# Substitutions in an antibody Fv against usherin

The target was a fibronectin type-III domain of human usherin.

Target sequence: GTVNVFVKTQGSRKAHVRWEAPFRPNGLLTHSVLFTGIFYVDPVGNNYTLLNVTKVMYSGEETNLWVLIDGLVPFTNYTVQVNISNSQGSLITDPITIAMPPG

Starting Fv, numbered sequentially along each chain: VH: QVQLQQSGTELKKPGASVKISCKATGYSVTDYFNEWIKQRPGHGLEWIGEIHPKKDYTNYNENFKGKATFTANTSSNTVYMQLSSLTSEDSAVYYCARDRGIRAFDYWGQGTLVTVSA VL: DIVMTQSQKFMSTSVGDRVSVTCKASQNVGLSVAWYQEKPGQSPKTLIYSGNIRHSGVPDRFTGSASGTDFTLTITNVQSEDLAEYFCQQDQIYPDTFGGGTKLEIK

All structures and changes in binding described here were computed, not measured.

## CDR-H2 and its neighbours

Round 1 made the substitution VH Lys55→Arg, where lysine had packed against the target's Trp66. Carrying it, the modelled complex appeared about as stable as the starting one. Arginine kept that packing and added hydrogen bonds to the target's Asn64 and Trp66 backbone, with no evident benefit.

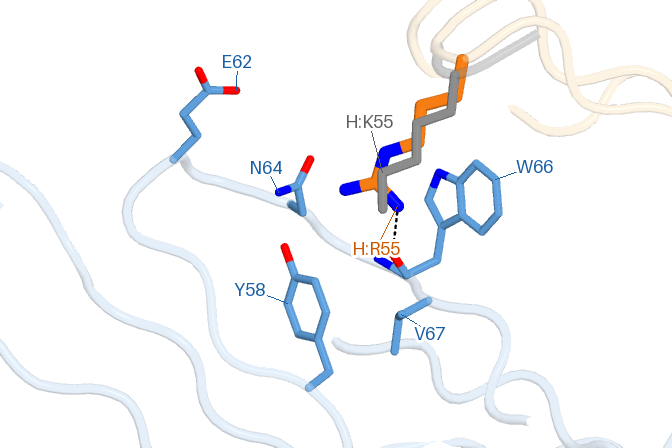
VH Lys55→Arg near Asn64 and Trp66, with the old side chain gray, the new one orange and target residues blue. In every panel, a dashed line is a polar contact in that particular model; a bond that most other predictions lack is treated as absent in the text.

Round 2 combined VH Phe33→Tyr / VL Gln92→Ser / VL Tyr94→Pro. VH Phe33 had touched the target's Arg18 and Trp66, while both VL residues had hydrogen-bonded to the backbone of its Val7–Thr9 strand. According to the prediction, the variant bound far worse, and no reliable pose emerged. Proline cannot donate a backbone hydrogen bond, which may have contributed.

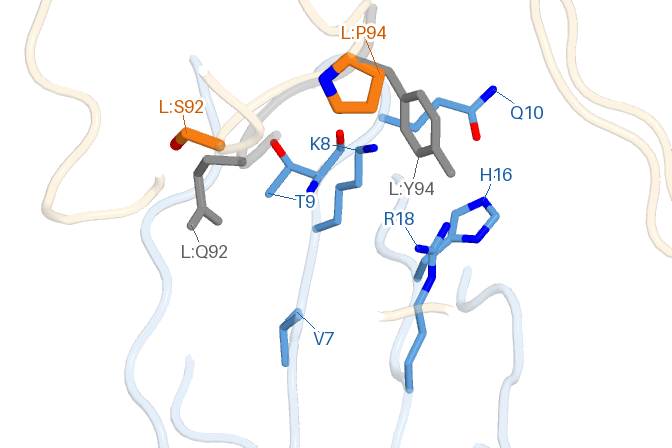
VL Gln92→Ser / VL Tyr94→Pro laid onto the earlier pose, beside target residues Val7 to Gln10.

Round 3 tried VH Tyr57→Leu / VH Asn59→Met / VH Ile102→Thr. The old residues had contacted the target's His16 and Trp66, its Gln10, and its surface around Phe6, respectively. The predicted effect was to leave binding essentially as it was. The replacements packed on Trp66, His16 and Phe6, and new hydrogen bonds from VH Lys55 to the target backbone perhaps offset those lost.

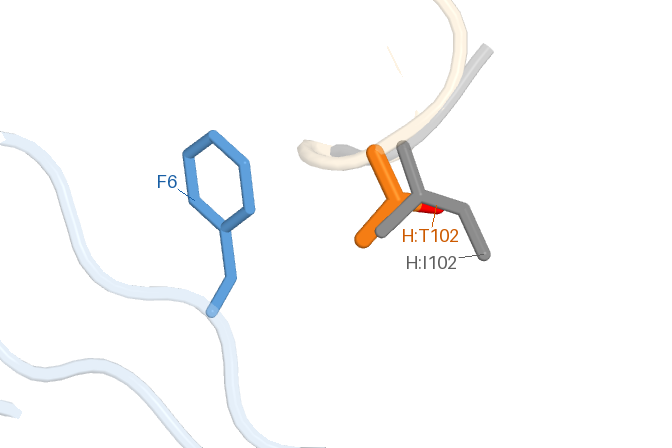
VH Ile102→Thr beside the target's Phe6, with the old binder laid onto the new pose.

## CDR-H3 and the surrounding loops

Round 4 introduced VH Gly101→Asn, where the glycine backbone had hydrogen-bonded to the target's Arg18. The variant showed improved predicted binding and became the best design so far. Asparagine packed on Phe6 and hydrogen-bonded to Glu20, although VH Arg103 lost its salt bridge to that glutamate. A small polar side chain probably used space that glycine had left empty.

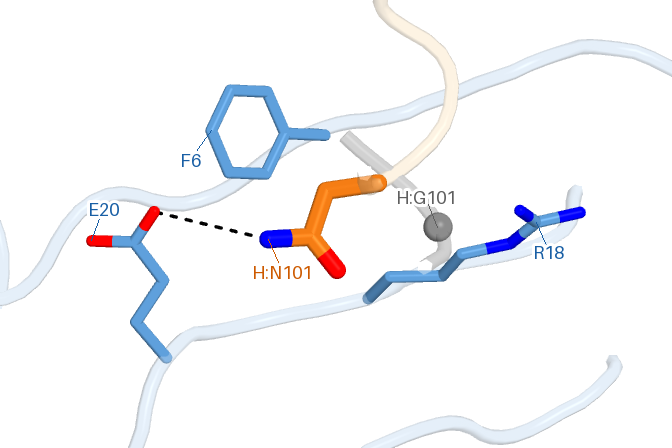
VH Gly101→Asn among the target's Phe6, Arg18 and Glu20.

Round 5 tested VH Phe33→Tyr / VH Tyr57→Asp / VL Ile93→Leu. Both aromatics had packed on the target's Trp66, and the isoleucine on its Pro101. With these substitutions, the computed complex appeared far less stable than the best design so far. Without a dependable pose the cause was unclear, though VH Phe33→Tyr was shared with round 2.

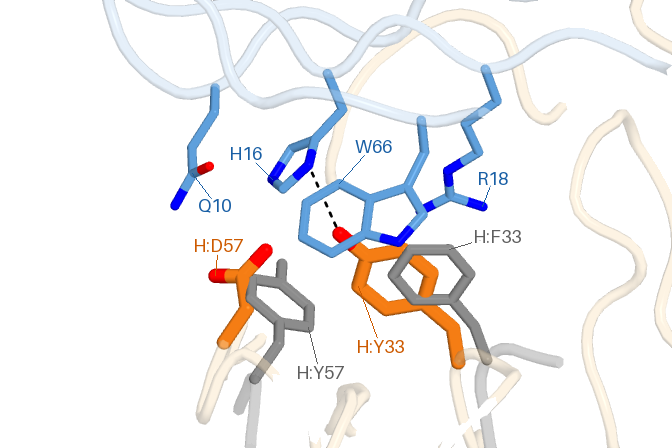
VH Phe33→Tyr / VH Tyr57→Asp with the target's His16, Arg18 and Trp66.

Round 6 made VH His52→Ile / VH Lys54→Thr / VH Arg103→Met, replacing residues that had rested on the target's Trp66, Asn64 and Phe6, respectively. The prediction had this variant binding worse. Isoleucine still met Trp66, but threonine made no lasting contact. Methionine spread over Phe6, Val7, Lys8 and Arg18 while VH Ile102 lost packing there, so it may merely have displaced its neighbour.

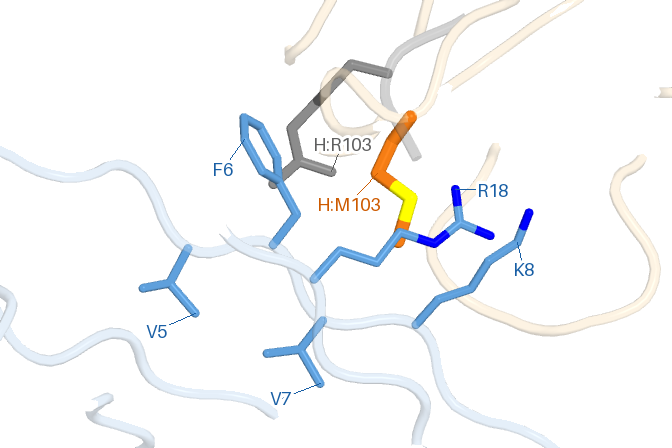
VH Arg103→Met with the target's Phe6, Val7, Lys8 and Arg18.

## Around the target's Trp66 and His16

Round 7 tested VH His52→Tyr alone, at a position that had packed on the target's Trp66. The substitution boosted predicted binding, giving a new best design so far. Tyrosine kept the same partner, and its larger ring plausibly covered the indole better. Elsewhere, VH Phe33 reached His16 and VH Arg103 regained Glu20, while VH Glu50 lost its salt bridge to Arg18.

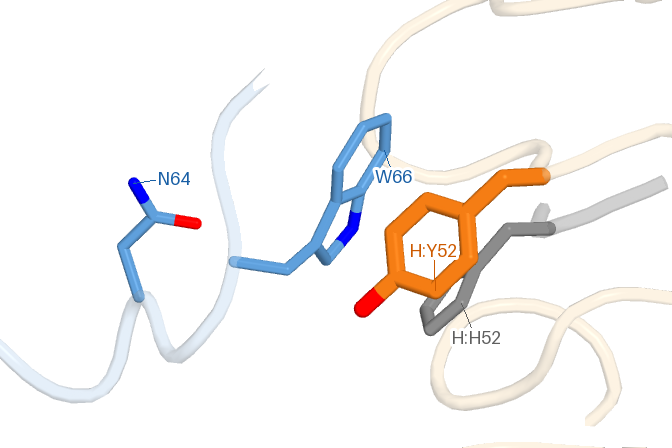
VH His52→Tyr beside the target's Asn64 and Trp66.

Round 8 returned to VH Lys55→Arg, the lysine by then hydrogen-bonding to the target's Asn64 and Trp66 backbone. The variant showed essentially unchanged binding in the model, and the lysine was retained. Arginine kept the backbone bond and packed on both residues. Either long, basic side chain apparently served.

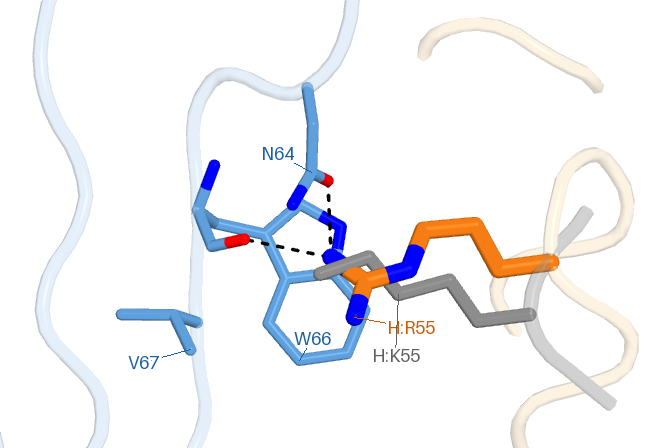
VH Lys55→Arg with the target's Asn64, Trp66 and Val67.

Round 9 combined VH Phe33→Tyr / VH Asn101→Tyr / VH Arg103→Lys. The phenylalanine had touched the target's His16, Arg18 and Trp66, the other two its Phe6, and the arginine also Glu20. Carrying these, the modelled complex appeared far less stable than the best design so far. No trustworthy pose was found. Crowding was possible, but VH Phe33→Tyr again came with other changes.

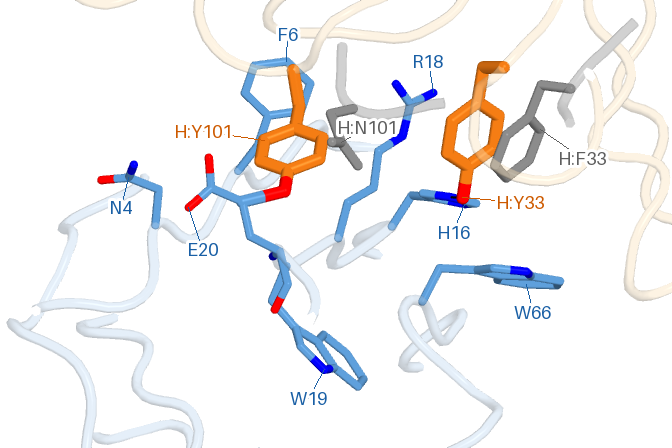
VH Phe33→Tyr / VH Asn101→Tyr with the target's Phe6, His16, Arg18 and Trp66.

Round 10 tried VH Tyr57→Ser / VL Ile93→Thr / VL Asp96→Pro. The tyrosine had engaged the target's Gln10, His16 and Trp66, the isoleucine had grazed Lys8 and Thr9, and the aspartate had formed a salt bridge with Lys8. According to the prediction, the variant bound worse. Serine touched only Trp66 and proline had no steady partner, losses that seemingly outweighed threonine's new hydrogen bonds to Thr9.

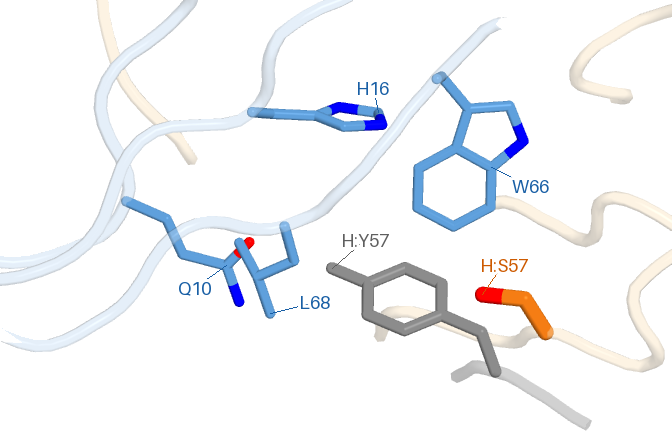
VH Tyr57→Ser with the target's Gln10, His16 and Trp66.

## Around the target's Arg18

Round 11 isolated VH Phe33→Tyr, whose original ring had packed on the target's His16, Arg18 and Trp66. This alone sharply reduced predicted binding. Tyrosine kept only Arg18, and VH Lys55 and VH Tyr57 lost hydrogen bonds. The site probably could not accommodate a polar hydroxyl, which could also account for rounds 2, 5 and 9.

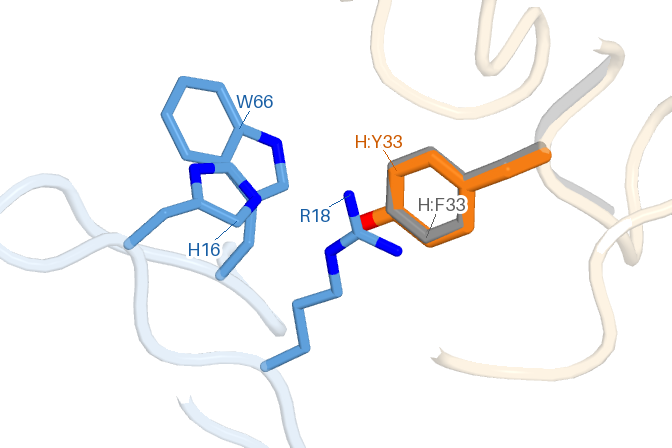
VH Phe33→Tyr with the target's His16, Arg18 and Trp66, the old binder laid onto the new pose.

Round 12 replaced the same ring through VH Phe33→Asp. The variant showed greatly reduced predicted binding. Aspartate formed a salt bridge with the target's Arg18, but VH Asp99 lost its own, and the packing on His16 and Trp66 vanished. Charge pairing apparently could not replace a snug nonpolar ring.

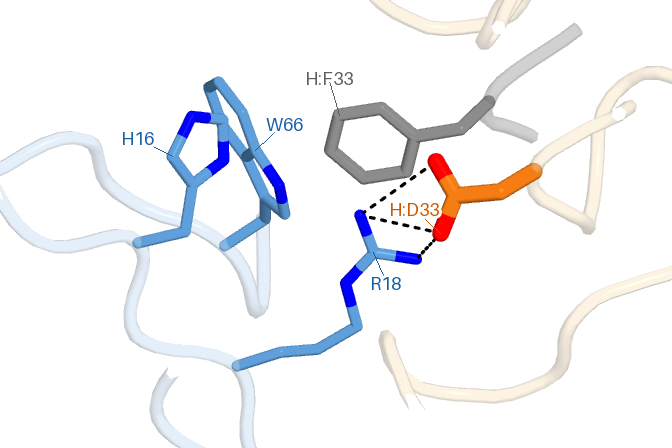
VH Phe33→Asp with the target's His16, Arg18 and Trp66.

Round 13 made VL Tyr94→Lys. Tyrosine had packed on the target's Lys8, Gln10 and His16 and hydrogen-bonded to Arg18 and the Thr9 backbone. With lysine, the computed complex appeared far less stable, and it had no convincing pose. Losing the ring and placing a positive charge between Lys8 and Arg18 were both likely costs.

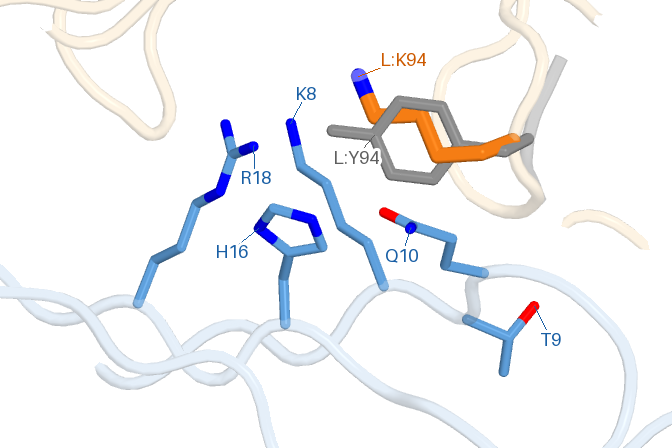
VL Tyr94→Lys with the target's Lys8, Gln10, His16 and Arg18.

## The flanks of the interface and CDR-L3

Round 14 tested VH Tyr52→Asn, removing a ring that had lain against the target's Trp66. The variant was predicted to bind worse than the best design so far. Asparagine still touched Trp66, but presumably covered less of it, consistent with tyrosine's advantage over histidine.

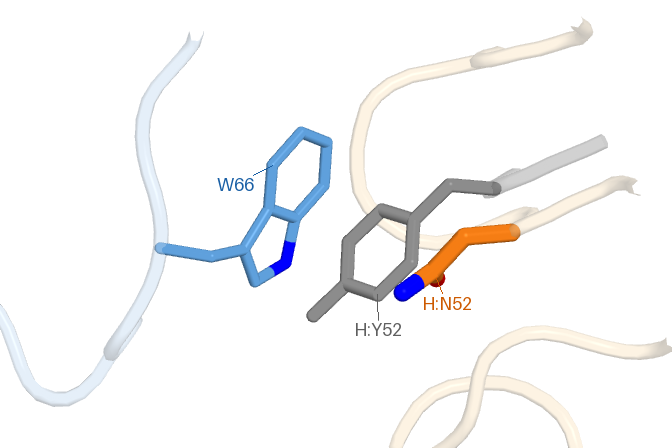
VH Tyr52→Asn beside the target's Trp66.

Round 15 combined VH Ile102→Glu / VL Ser32→Asn / VL Asp91→Tyr. The isoleucine had packed on the target's Phe6, Val7, Lys8 and Arg18, the serine had lacked a steady partner, and the aspartate had only brushed Lys8. Together they boosted predicted binding, and the variant became the best design so far. Tyrosine packed on Phe6, asparagine grazed Phe6 and Val7, and glutamate hydrogen-bonded to Asn4, despite lying near the like-charged Glu20. Aromatic packing may have helped, but no substitution was tested alone.

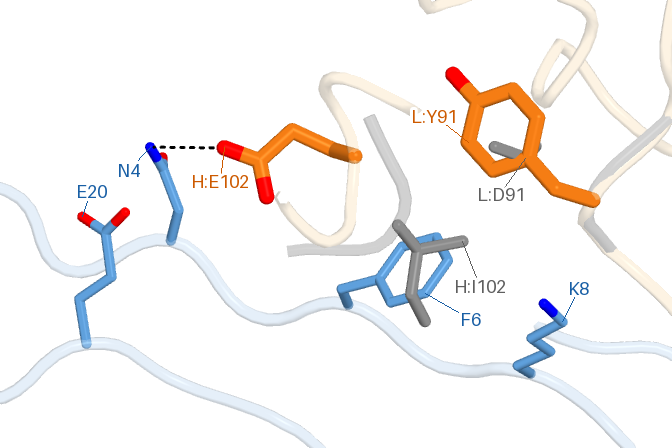
VH Ile102→Glu / VL Asp91→Tyr with the target's Asn4, Phe6 and Glu20, the old binder laid onto the new pose.

Round 16 tried VH Phe33→Lys / VH Asp99→Tyr / VL Tyr94→Lys. All three original residues had contacted the target's Arg18, through packing, a salt bridge and a hydrogen bond, respectively. The variant showed far weaker predicted binding and could not be placed reliably. Adding positive charges while removing an acid probably repelled Arg18, although VL Tyr94→Lys had been very costly by itself.

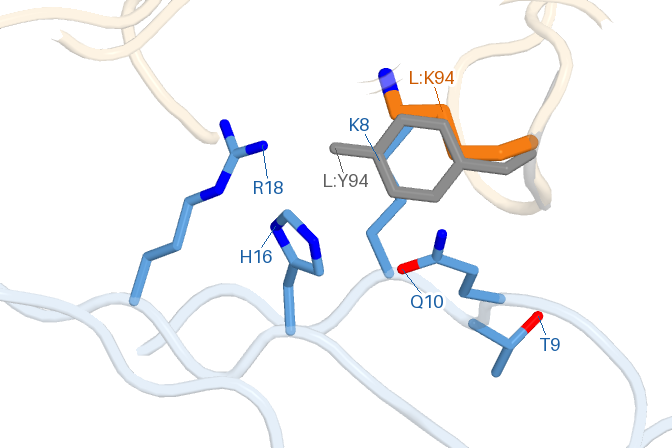
VL Tyr94→Lys laid onto the earlier pose, near the target's Lys8, His16 and Arg18.

Round 17 made VL Tyr94→His, where tyrosine had packed on the target's Lys8, Gln10 and His16 and hydrogen-bonded to His16 and Arg18. Carrying it, the modelled complex appeared far less stable than the best design so far. Histidine kept Lys8, Gln10 and the backbone bond to Thr9, but lost His16 and Arg18. The position seemed to need tyrosine's reach and hydroxyl as well as a ring.

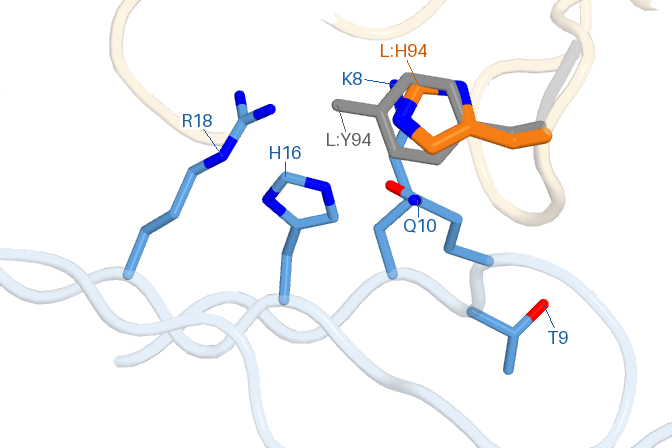
VL Tyr94→His with the target's Lys8, Thr9, Gln10, His16 and Arg18.

## What the target wants from a binder

The overall best came from round 15 and carried VH His52→Tyr / VH Gly101→Asn / VH Ile102→Glu / VL Ser32→Asn / VL Asp91→Tyr. It was predicted to bind far better than the starting Fv, with a confidently modelled interface.

Final sequence: VH: QVQLQQSGTELKKPGASVKISCKATGYSVTDYFNEWIKQRPGHGLEWIGEIYPKKDYTNYNENFKGKATFTANTSSNTVYMQLSSLTSEDSAVYYCARDRNERAFDYWGQGTLVTVSA VL: DIVMTQSQKFMSTSVGDRVSVTCKASQNVGLNVAWYQEKPGQSPKTLIYSGNIRHSGVPDRFTGSASGTDFTLTITNVQSEDLAEYFCQQYQIYPDTFGGGTKLEIK

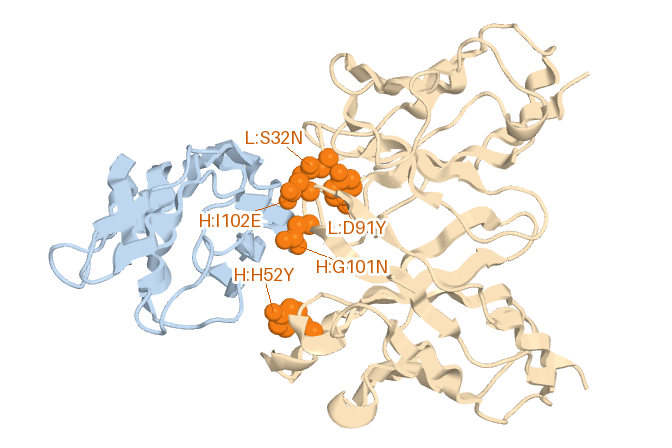
The final complex, with the target pale blue, the binder pale orange and side chains that differ from the start as orange spheres.

Above all, the predictions favored keeping VH Phe33 against the target's His16, Arg18 and Trp66, and VL Tyr94 spanning its Lys8, Gln10, His16 and Arg18. They also favored a large aromatic at VH 52, against Trp66, and asparagine over glycine at VH 101, beside Phe6. VL Tyr91 on Phe6 was supported only together with VH Glu102 and VL Asn32.

The best model met the target's positive charges with acids, pairing VH Glu50 and VH Asp99 with Arg18 and VL Asp96 with Lys8, though none was tested alone. VH 55 accepted lysine or arginine, and VH 57, 59 and 102 tolerated some joint change.

The predictions argued against polar or charged groups at VH 33, a small side chain at VH 52, and a shorter ring or positive charge at VL 94. New hydrogen bonds and salt bridges were a poor trade when they came at the cost of well-fitted aromatic packing.